A lone phenylalanine sat among the charged side chains of a helix on the target, a PIN domain-containing protein from Actinomycetes. It offered a nonpolar surface between two arginines, and the starting design, an antibody Fv, lay against this helix and the loop leading into it.

Target: MQVYVDGSSLRRYLVDVPGAAEWRAWAATHETSFVTSPLGLMEFHRAADGLDAARRTRAFEVRETIAVRRFSDQAIRTAAMALTVLSPFGALHLGVASSDPEISTLATYDKLLARVAAIYGLTVVSPGSVDGWWER

Starting Fv: VH: EVQLVQSGAEVKKPGSSVKVSCKASGYTFTRSFVHWVRQAPGQGLEWIGEIAAESDKTKYNQKFKDRATLTVDKSTSTAYMELSSLRSEDTAVYYCARIGRKDYIAGFDVWGQGTLVTVSS VL: DIQMTQSPSSVSASVGDRVTITCKASQSVSSYRAWYQQKPGKSPKLLIYKANNLQSGVPSRFSDSGSGTDFTLTISSLQPEDFATYFCQQDSPNTITFGGGTKVEIK

This is the structural model for those sequences.
Amino acid sequence: MQVYVDGSSLRRYLVDVPGAAEWRAWAATHETSFVTSPLGLMEFHRAADGLDAARRTRAFEVRETIAVRRFSDQAIRTAAMALTVLSPFGALHLGVASSDPEISTLATYDKLLARVAAIYGLTVVSPGSVDGWWER
Amino acid sequence: EVQLVQSGAEVKKPGSSVKVSCKASGYTFTRSFVHWVRQAPGQGLEWIGEIAAESDKTKYNQKFKDRATLTVDKSTSTAYMELSSLRSEDTAVYYCARIGRKDYIAGFDVWGQGTLVTVSS
Amino acid sequence: DIQMTQSPSSVSASVGDRVTITCKASQSVSSYRAWYQQKPGKSPKLLIYKANNLQSGVPSRFSDSGSGTDFTLTISSLQPEDFATYFCQQDSPNTITFGGGTKVEIK
């Protein structure tokens, strides 16, 4: 089963924010199962753009290891229904993750996205956070 | 095997331009940055700039910003550095190099062989 | 721009000596720094990256120490193949800066 990774997860490869060390350790043993979307990649490279050359280079290395899912009509319809709670970017992440039957898990550090993804039946992972942290 | 192979030595007159090529092989060129560094005779290393091979986005050392132009040709996996308005002080060996791709390497792990550019009247 | 001051500019040493080379940055630099060895007529060779990580094939007699603005390359026991010029380097969002170099010569 595959893990959808959003921009908040991907940027933890590059920046030292809460959970970054835990993300990197967890990702090292799971990244062959990672998928993202064109949106996740755009967020990732935007985060890299203001960093040193080594981190910008690392972003390209990570991109080579992660499979990309296109936005389907079903993903867009799901995203549209979620806009009452989620930002457009959060809604698109949810739409891609929830529309692919091979995706069972969403990795995110965005509270609203984590909460809504759990309601949609996805397992939510945020390495370095306590289980269910999005309910607090 | 990862390689960067540069064009041959050049002799230029003051006021002219030079364009040095750097052909990459053995890795995914379009998902990399190419950096340019020069070394005047008996002197240290001086970073000129970088180019992202995928997007053509550049960053320059401010010293060179008005005279250096970095480009790529994706179809041939080749980077170019052009330096205009040459002066005798631009006499140097010009290197292309890449940042290492493993373990957040913060250094240039592969260098071209260097291209001597001599500027004399 | 970050200025890098490297000292000494040269050192005369004998095989087996401990050699230290110091770089000082004009402002604090991260662990994203490197050291290079260069022999006459050759391209620079990466020795140490991301502070104290040895590049593949580099002997353990080479090490990096320090933090903030000051850091040092140490060769614990100089060997005949170590006579060369050494450069430090820092990596920041908008620029890469090298030290002026240190020539290590046989005494």

Every gain, loss and neutral effect described here, like every structure, was a computational estimate and not a measurement. Antibody residues carry the prefix VH or VL and are numbered sequentially along each chain, while unprefixed residues belong to the target. Each candidate was made from, and compared with, the best design so far, called the baseline.

## Candidate 1: a CDR-H3 tyrosine

VH Y104→G removed a side chain that hydrogen-bonded to the backbone of Y13 and rested against R58. The candidate scored about level with the baseline and was not kept. Glycine only grazed R58, so the tyrosine's contacts apparently brought little net benefit.

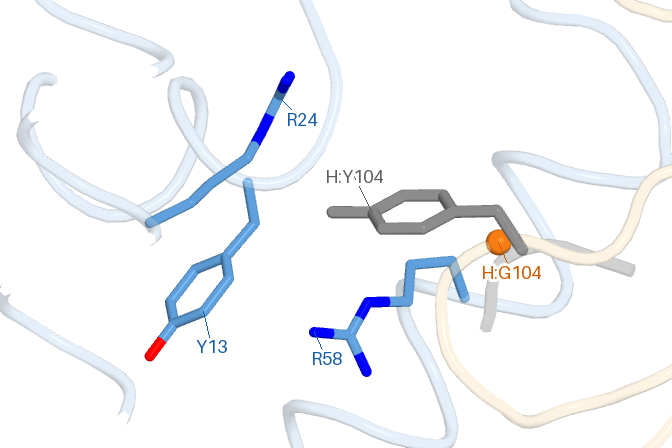
VH Y104→G near Y13, R24 and R58, with the old side chain in gray, the new residue in orange and target residues in blue. Dashes in these pictures mark polar contacts in a single prediction; a bond that most other predictions lack is treated as absent in the text.

## Candidate 2: a shorter acid

VH E54→D shortened a CDR-H2 residue that lay against the phenylalanine, F60, and formed a salt bridge with R63. Predicted binding was essentially unchanged, and glutamate stayed. Aspartate made both contacts too, suggesting some latitude in the length of the acid.

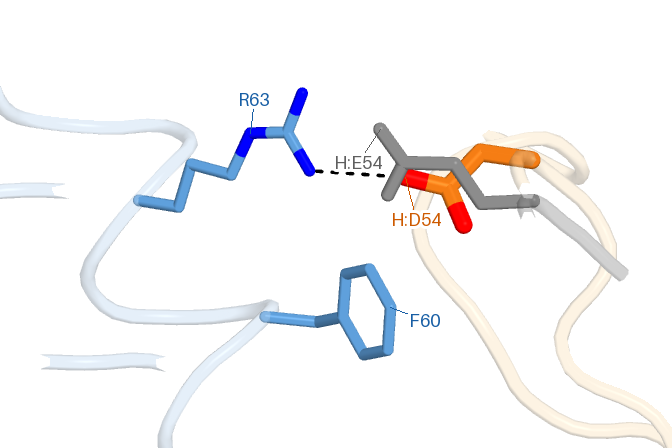
VH E54→D beside target F60 and R63.

## Candidate 3: a branched side chain

VH A106→V enlarged a CDR-H3 residue that just brushed A54. The candidate scored far below the baseline and could not be placed reliably on the target. So faint a contact did not explain the loss, although a branched side chain might have disturbed the loop.

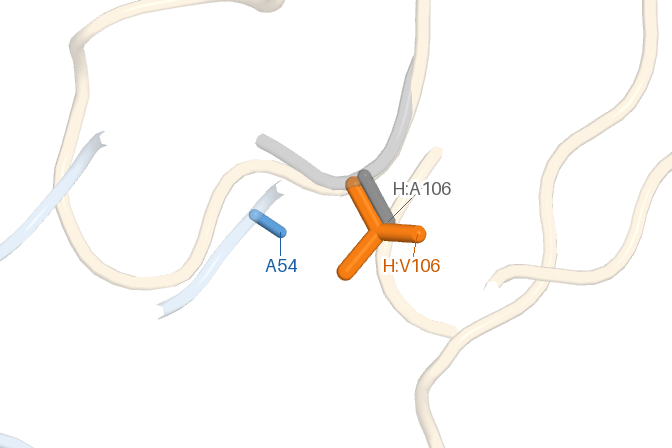
VH A106→V beside target A54.

## Candidate 4: an acid and two amides

VH R31→E reversed a charge that sat near R63, on a side chain touching F60 and E64. VH F33→Q replaced a ring lying across R56, T57 and F60, and VH Y104→N replaced the partner of Y13 and R58. This was a far poorer predicted binder, with no dependable model of its complex. Losing the ring over the helix was a plausible cause, but was not tested alone.

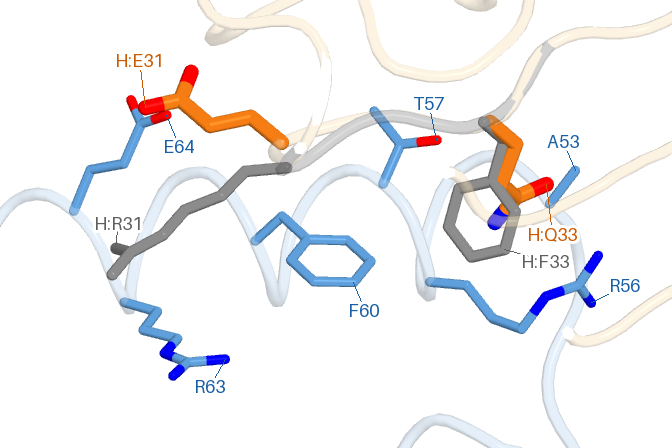
VH R31→E and VH F33→Q, overlaid on the baseline pose, with target R56, T57, F60, R63 and E64.

## Candidate 5: a ring and two truncations

VH R31→F changed the neighbor of F60 and E64, and VH A106→G trimmed the residue grazing A54. VL D91→A removed an acid that touched D52 and A53 and hydrogen-bonded to the backbone of A53 and A54. Together they were predicted to diminish binding greatly, and no clear pose emerged. Backbone amides at the start of a helix often welcome a carboxylate, so losing VL D91 may have contributed, despite its like charge with D52.

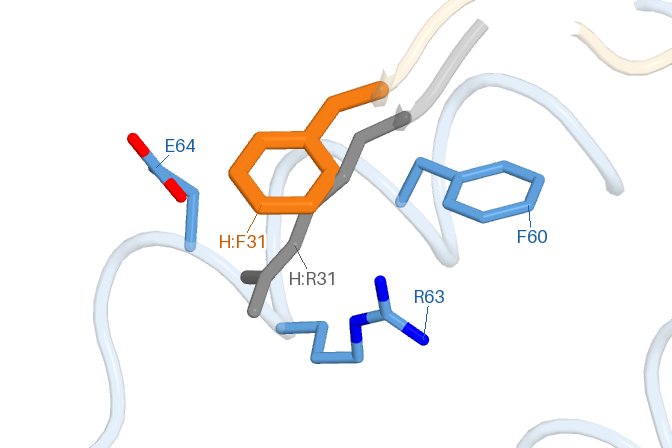
VH R31→F with target F60, R63 and E64.

## Candidate 6: charge and size across three loops

VH E50→R reversed the salt-bridge partner of R56, and VH I99→F enlarged a residue nestled against A53, A54 and T57. VL Y32→S removed a ring touching D52, A54 and R55. The candidate underperformed badly in silico, leaving its placement uncertain. Repulsion from R56, crowding at the helix and lost packing were all possible reasons.

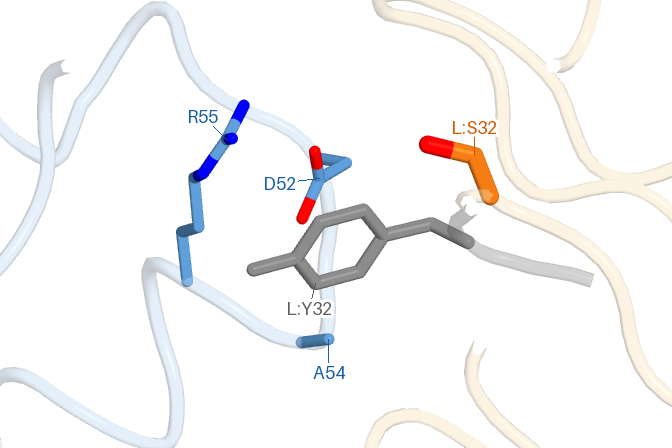
VL Y32→S, overlaid on the baseline pose, with target D52, A54 and R55.

## Candidate 7: leucine in CDR-H1

VH R31→L replaced the arginine that touched F60 and E64 while holding its positive charge near R63. It outperformed the starting design in silico and became the baseline. Leucine packed against all three target residues, and VH T28 gained a hydrogen bond to E64. The likely benefit was keeping nonpolar contact with F60 while removing the repulsion from R63.

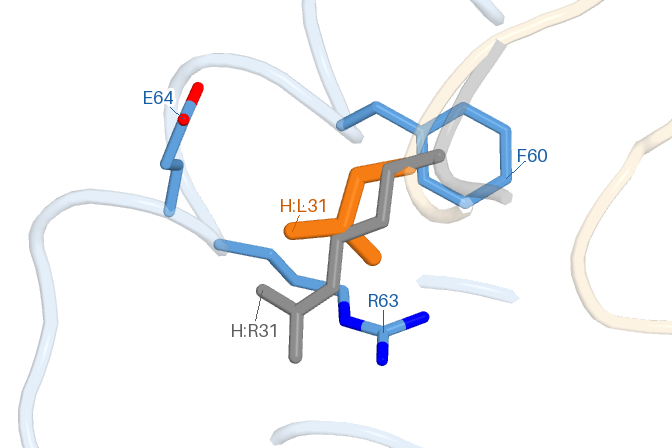
VH R31→L with target F60, R63 and E64.

## Candidate 8: phenylalanine in CDR-H1

VH L31→F put a ring in place of the leucine lying against F60, R63 and E64. The candidate scored below the baseline, so leucine stayed. Phenylalanine reached the same residues, and VH T28 now packed against E64. These contacts did not explain the decline, though a larger, flat side chain may have fitted less comfortably.

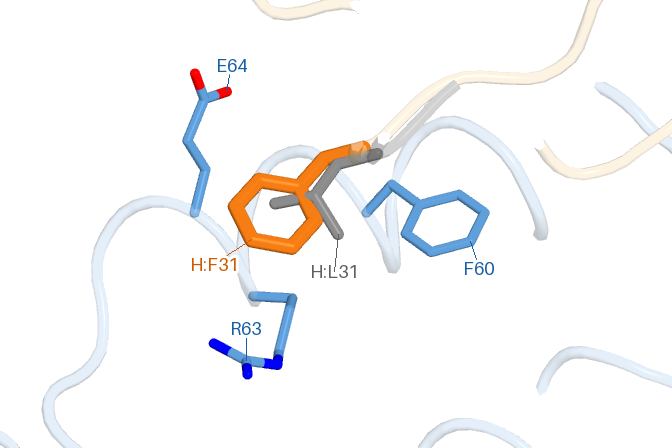
VH L31→F with target F60, R63 and E64.

## Candidate 9: two asparagines and a glycine

VH T28→N altered a hydrogen-bond partner of E64, and VH A52→N a residue without steady target contact. VH Y104→G removed a ring that, in this baseline, touched Y13 and R58 and hydrogen-bonded to R24 and the Y13 backbone. The combination was predicted to boost binding, and all three mutations were carried forward.

VH N28 kept the bond to E64, and VH N52 settled against F60, as did VH E54. VH G104 made no lasting contact, but its neighbor VH D103 now lay against R58 and formed a salt bridge with it. Fuller coverage of F60 and the new ion pair may both have helped. No single mutation could be credited, and the glycine alone had earlier been neutral.

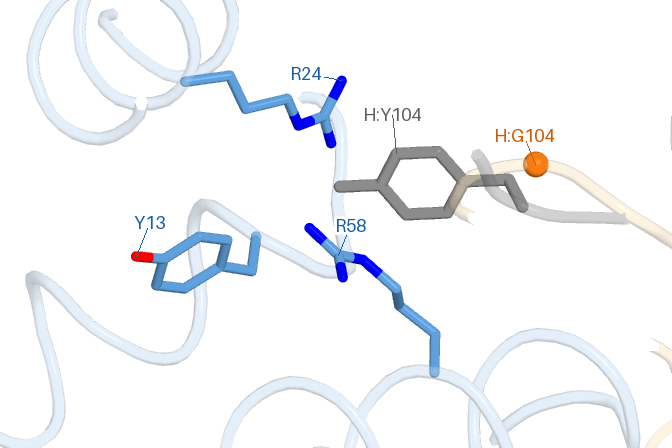
VH Y104→G with target Y13, R24 and R58.

## Candidate 10: two acids and a serine

VH E54→M replaced the acid touching F60 and paired with R63, and VH D103→W the acid paired with R58. VL S92→T changed a residue that skimmed D52 and A53. The result was a poorer predicted binder and was set aside. Methionine still touched F60, tryptophan lay against R24 and R58, and threonine remained peripheral. Both salt bridges were gone, and packing apparently did not make up for them.

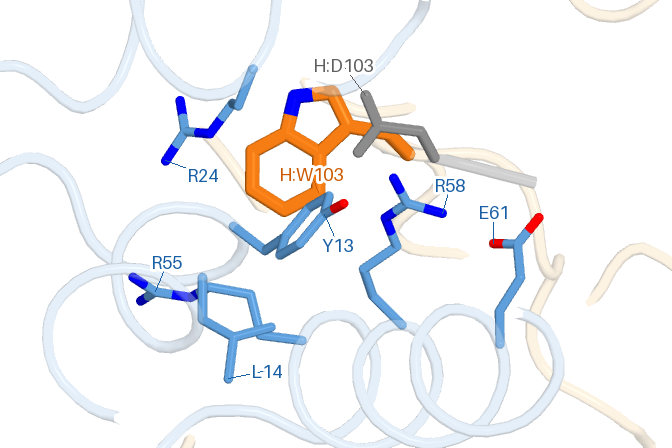
VH D103→W with target residues including R24, R55, R58 and E61.

## Candidate 11: an added hydroxyl

VH F33→Y added a hydroxyl to the ring spanning R56, T57 and F60. The candidate scored on a par with the baseline, which stayed in place. Tyrosine covered the same residues, suggesting that the shared ring did the work.

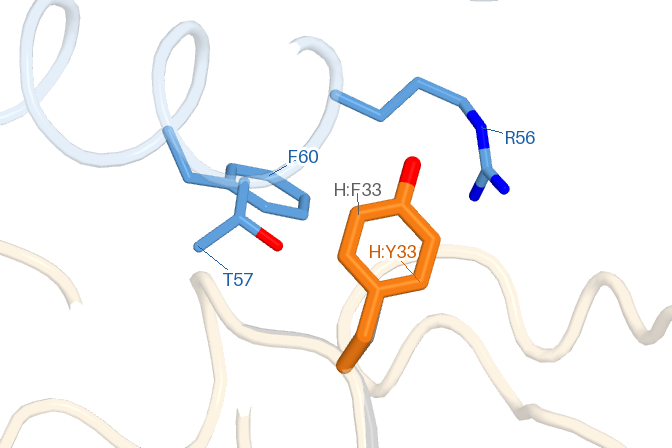
VH F33→Y with target R56, T57 and F60.

## Candidate 12: three larger side chains

VH L31→Y changed a contact with F60 and E64, and VH E50→R reversed the charge facing R56. VL P93→L replaced a proline that rested on G50 and L51 and hydrogen-bonded through its backbone to R56. The candidate scored far below the baseline, without a trustworthy pose. Charge repulsion or a reshaped CDR-L3 could have been responsible, and a ring at VH position 31 had already fared worse than leucine.

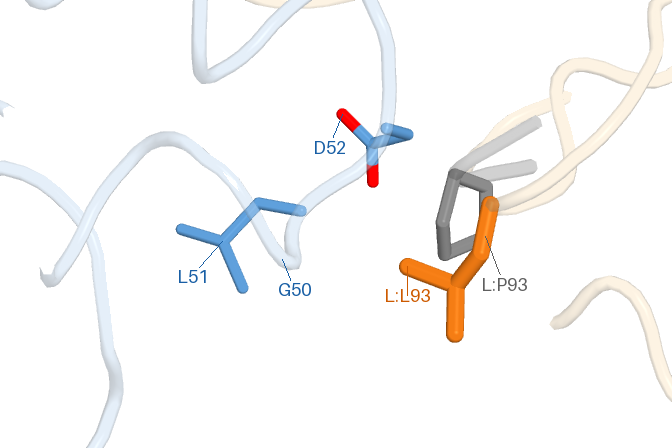
VL P93→L, overlaid on the baseline pose, with target G50, L51 and D52.

## Candidate 13: two bases and a serine

VH L31→K replaced the leucine on F60 and E64, VH E54→R the partner of R63, and VL D91→S the acid bonded to the A53 and A54 backbone. These mutations were predicted to diminish binding sharply. New contacts could not be assigned, but added positive charge near R63 and lost backbone hydrogen bonds were reasonable suspects.

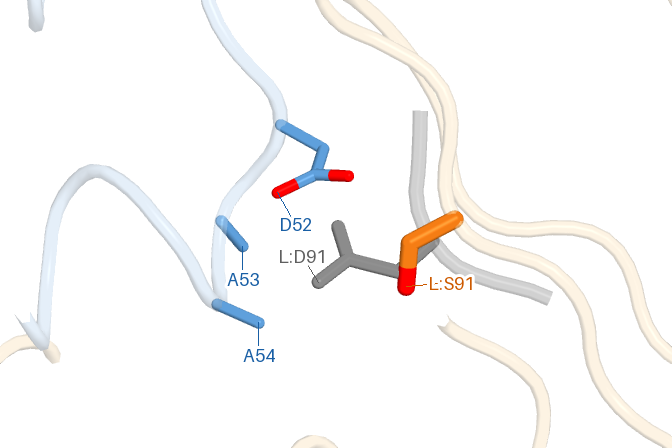
VL D91→S with target D52, A53 and A54.

## Candidate 14: a CDR-H3 isoleucine

VH I105→F enlarged a residue in only glancing contact with A54. It underperformed the baseline in silico and was dropped. The ring packed against A54 and R58, while VL P93 lost its contact with G50. The extra bulk may have shifted the antibody, gaining contact in one place at a cost in another.

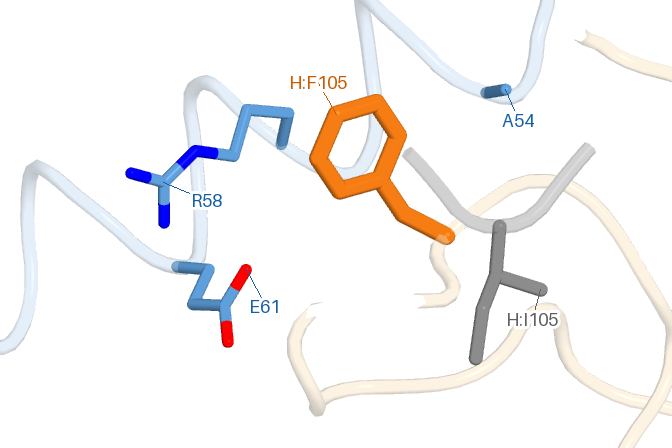
VH I105→F with target A54, R58 and E61.

## Candidate 15: both CDR3 loops

VH D103→W removed the salt-bridge partner of R58. VL D91→N neutralized the acid at the A53 and A54 backbone, and VL P93→Q replaced the proline contacting G50, L51 and R56. The candidate was a much poorer predicted binder, and its position on the target was unresolved. Several anchoring contacts may have weakened at once.

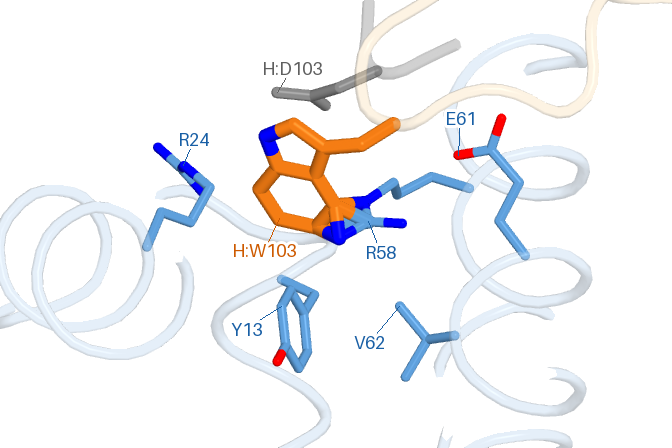
VH D103→W with target Y13, R24, R58, E61 and V62.

## Candidate 16: three polar contacts

VH N28→K changed the hydrogen-bond partner of E64, VH E50→M the acid paired with R56, and VH E54→Y the acid contacting F60 and R63. In silico, the candidate underperformed by a wide margin and yielded no convincing complex. Leaving two target arginines without their acids was a likely cause, though the lysine's part remained unknown.

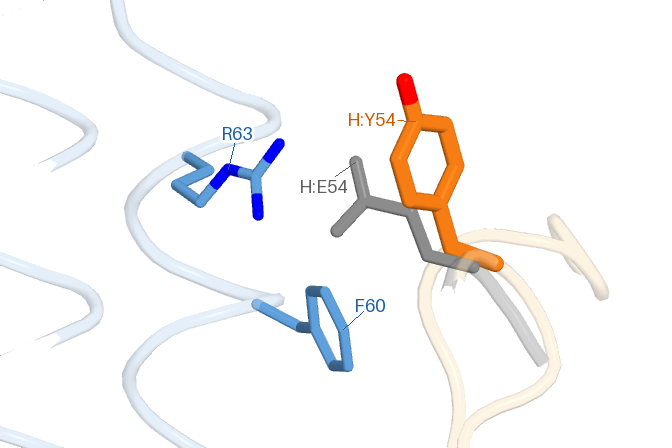
VH E54→Y, overlaid on the baseline pose, with target F60 and R63.

## Candidate 17: the CDR-L3 proline

VL P93→R replaced only the proline that sat on G50 and L51 and offered its backbone to R56. The candidate scored far below the baseline, and no reliable pose was found. Proline's compact, rigid ring probably held the loop in a suitable shape, and arginine also risked repulsion from R56. The first explanation would also fit the leucine and glutamine candidates, although those carried other mutations.

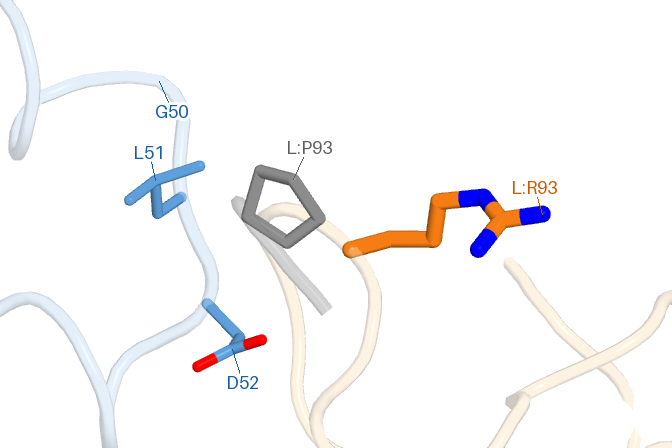
VL P93→R, overlaid on the baseline pose, with target G50, L51 and D52.

## The resulting design and the site's preferences

Candidate 9 was the best overall, carrying VH T28→N, VH R31→L, VH A52→N and VH Y104→G. It was a far better predicted binder than the starting design, with an interface modelled at moderate confidence.

Final Fv: VH: EVQLVQSGAEVKKPGSSVKVSCKASGYNFTLSFVHWVRQAPGQGLEWIGEINAESDKTKYNQKFKDRATLTVDKSTSTAYMELSSLRSEDTAVYYCARIGRKDGIAGFDVWGQGTLVTVSS VL: DIQMTQSPSSVSASVGDRVTITCKASQSVSSYRAWYQQKPGKSPKLLIYKANNLQSGVPSRFSDSGSGTDFTLTISSLQPEDFATYFCQQDSPNTITFGGGTKVEIK

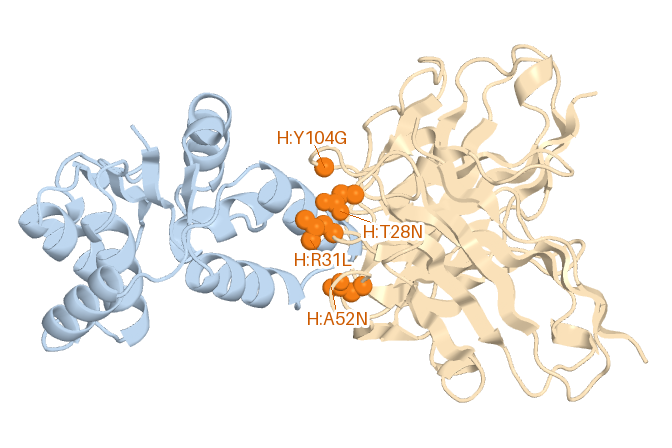
The whole final complex, with the target in pale blue, the antibody in pale orange and side chains that differ from the start as orange spheres.

The predictions favored close packing around F60. At VH position 31, leucine was preferred to arginine or phenylalanine, while VH position 33 accepted either phenylalanine or tyrosine. VH N52 beside F60, VH N28 at E64 and VH G104 were favored only as a group.

Around this patch, the favored design met the target's charges with opposite ones: VH E50 for R56, VH D103 for R58, VH R101 for E64, and VH E54 for R63, where aspartate had served about as well. Near the start of the helix it kept the aliphatic VH I99, the backbone-binding carboxylate of VL D91 and the rigid VL P93. Of these three, only the proline was tested alone, and the evidence against removing the acids also came from combined mutations.

The predictions argued against positive charge facing R56 or R63, trading salt bridges for nonpolar bulk, enlarging VH I105 or VH A106, and replacing VL P93.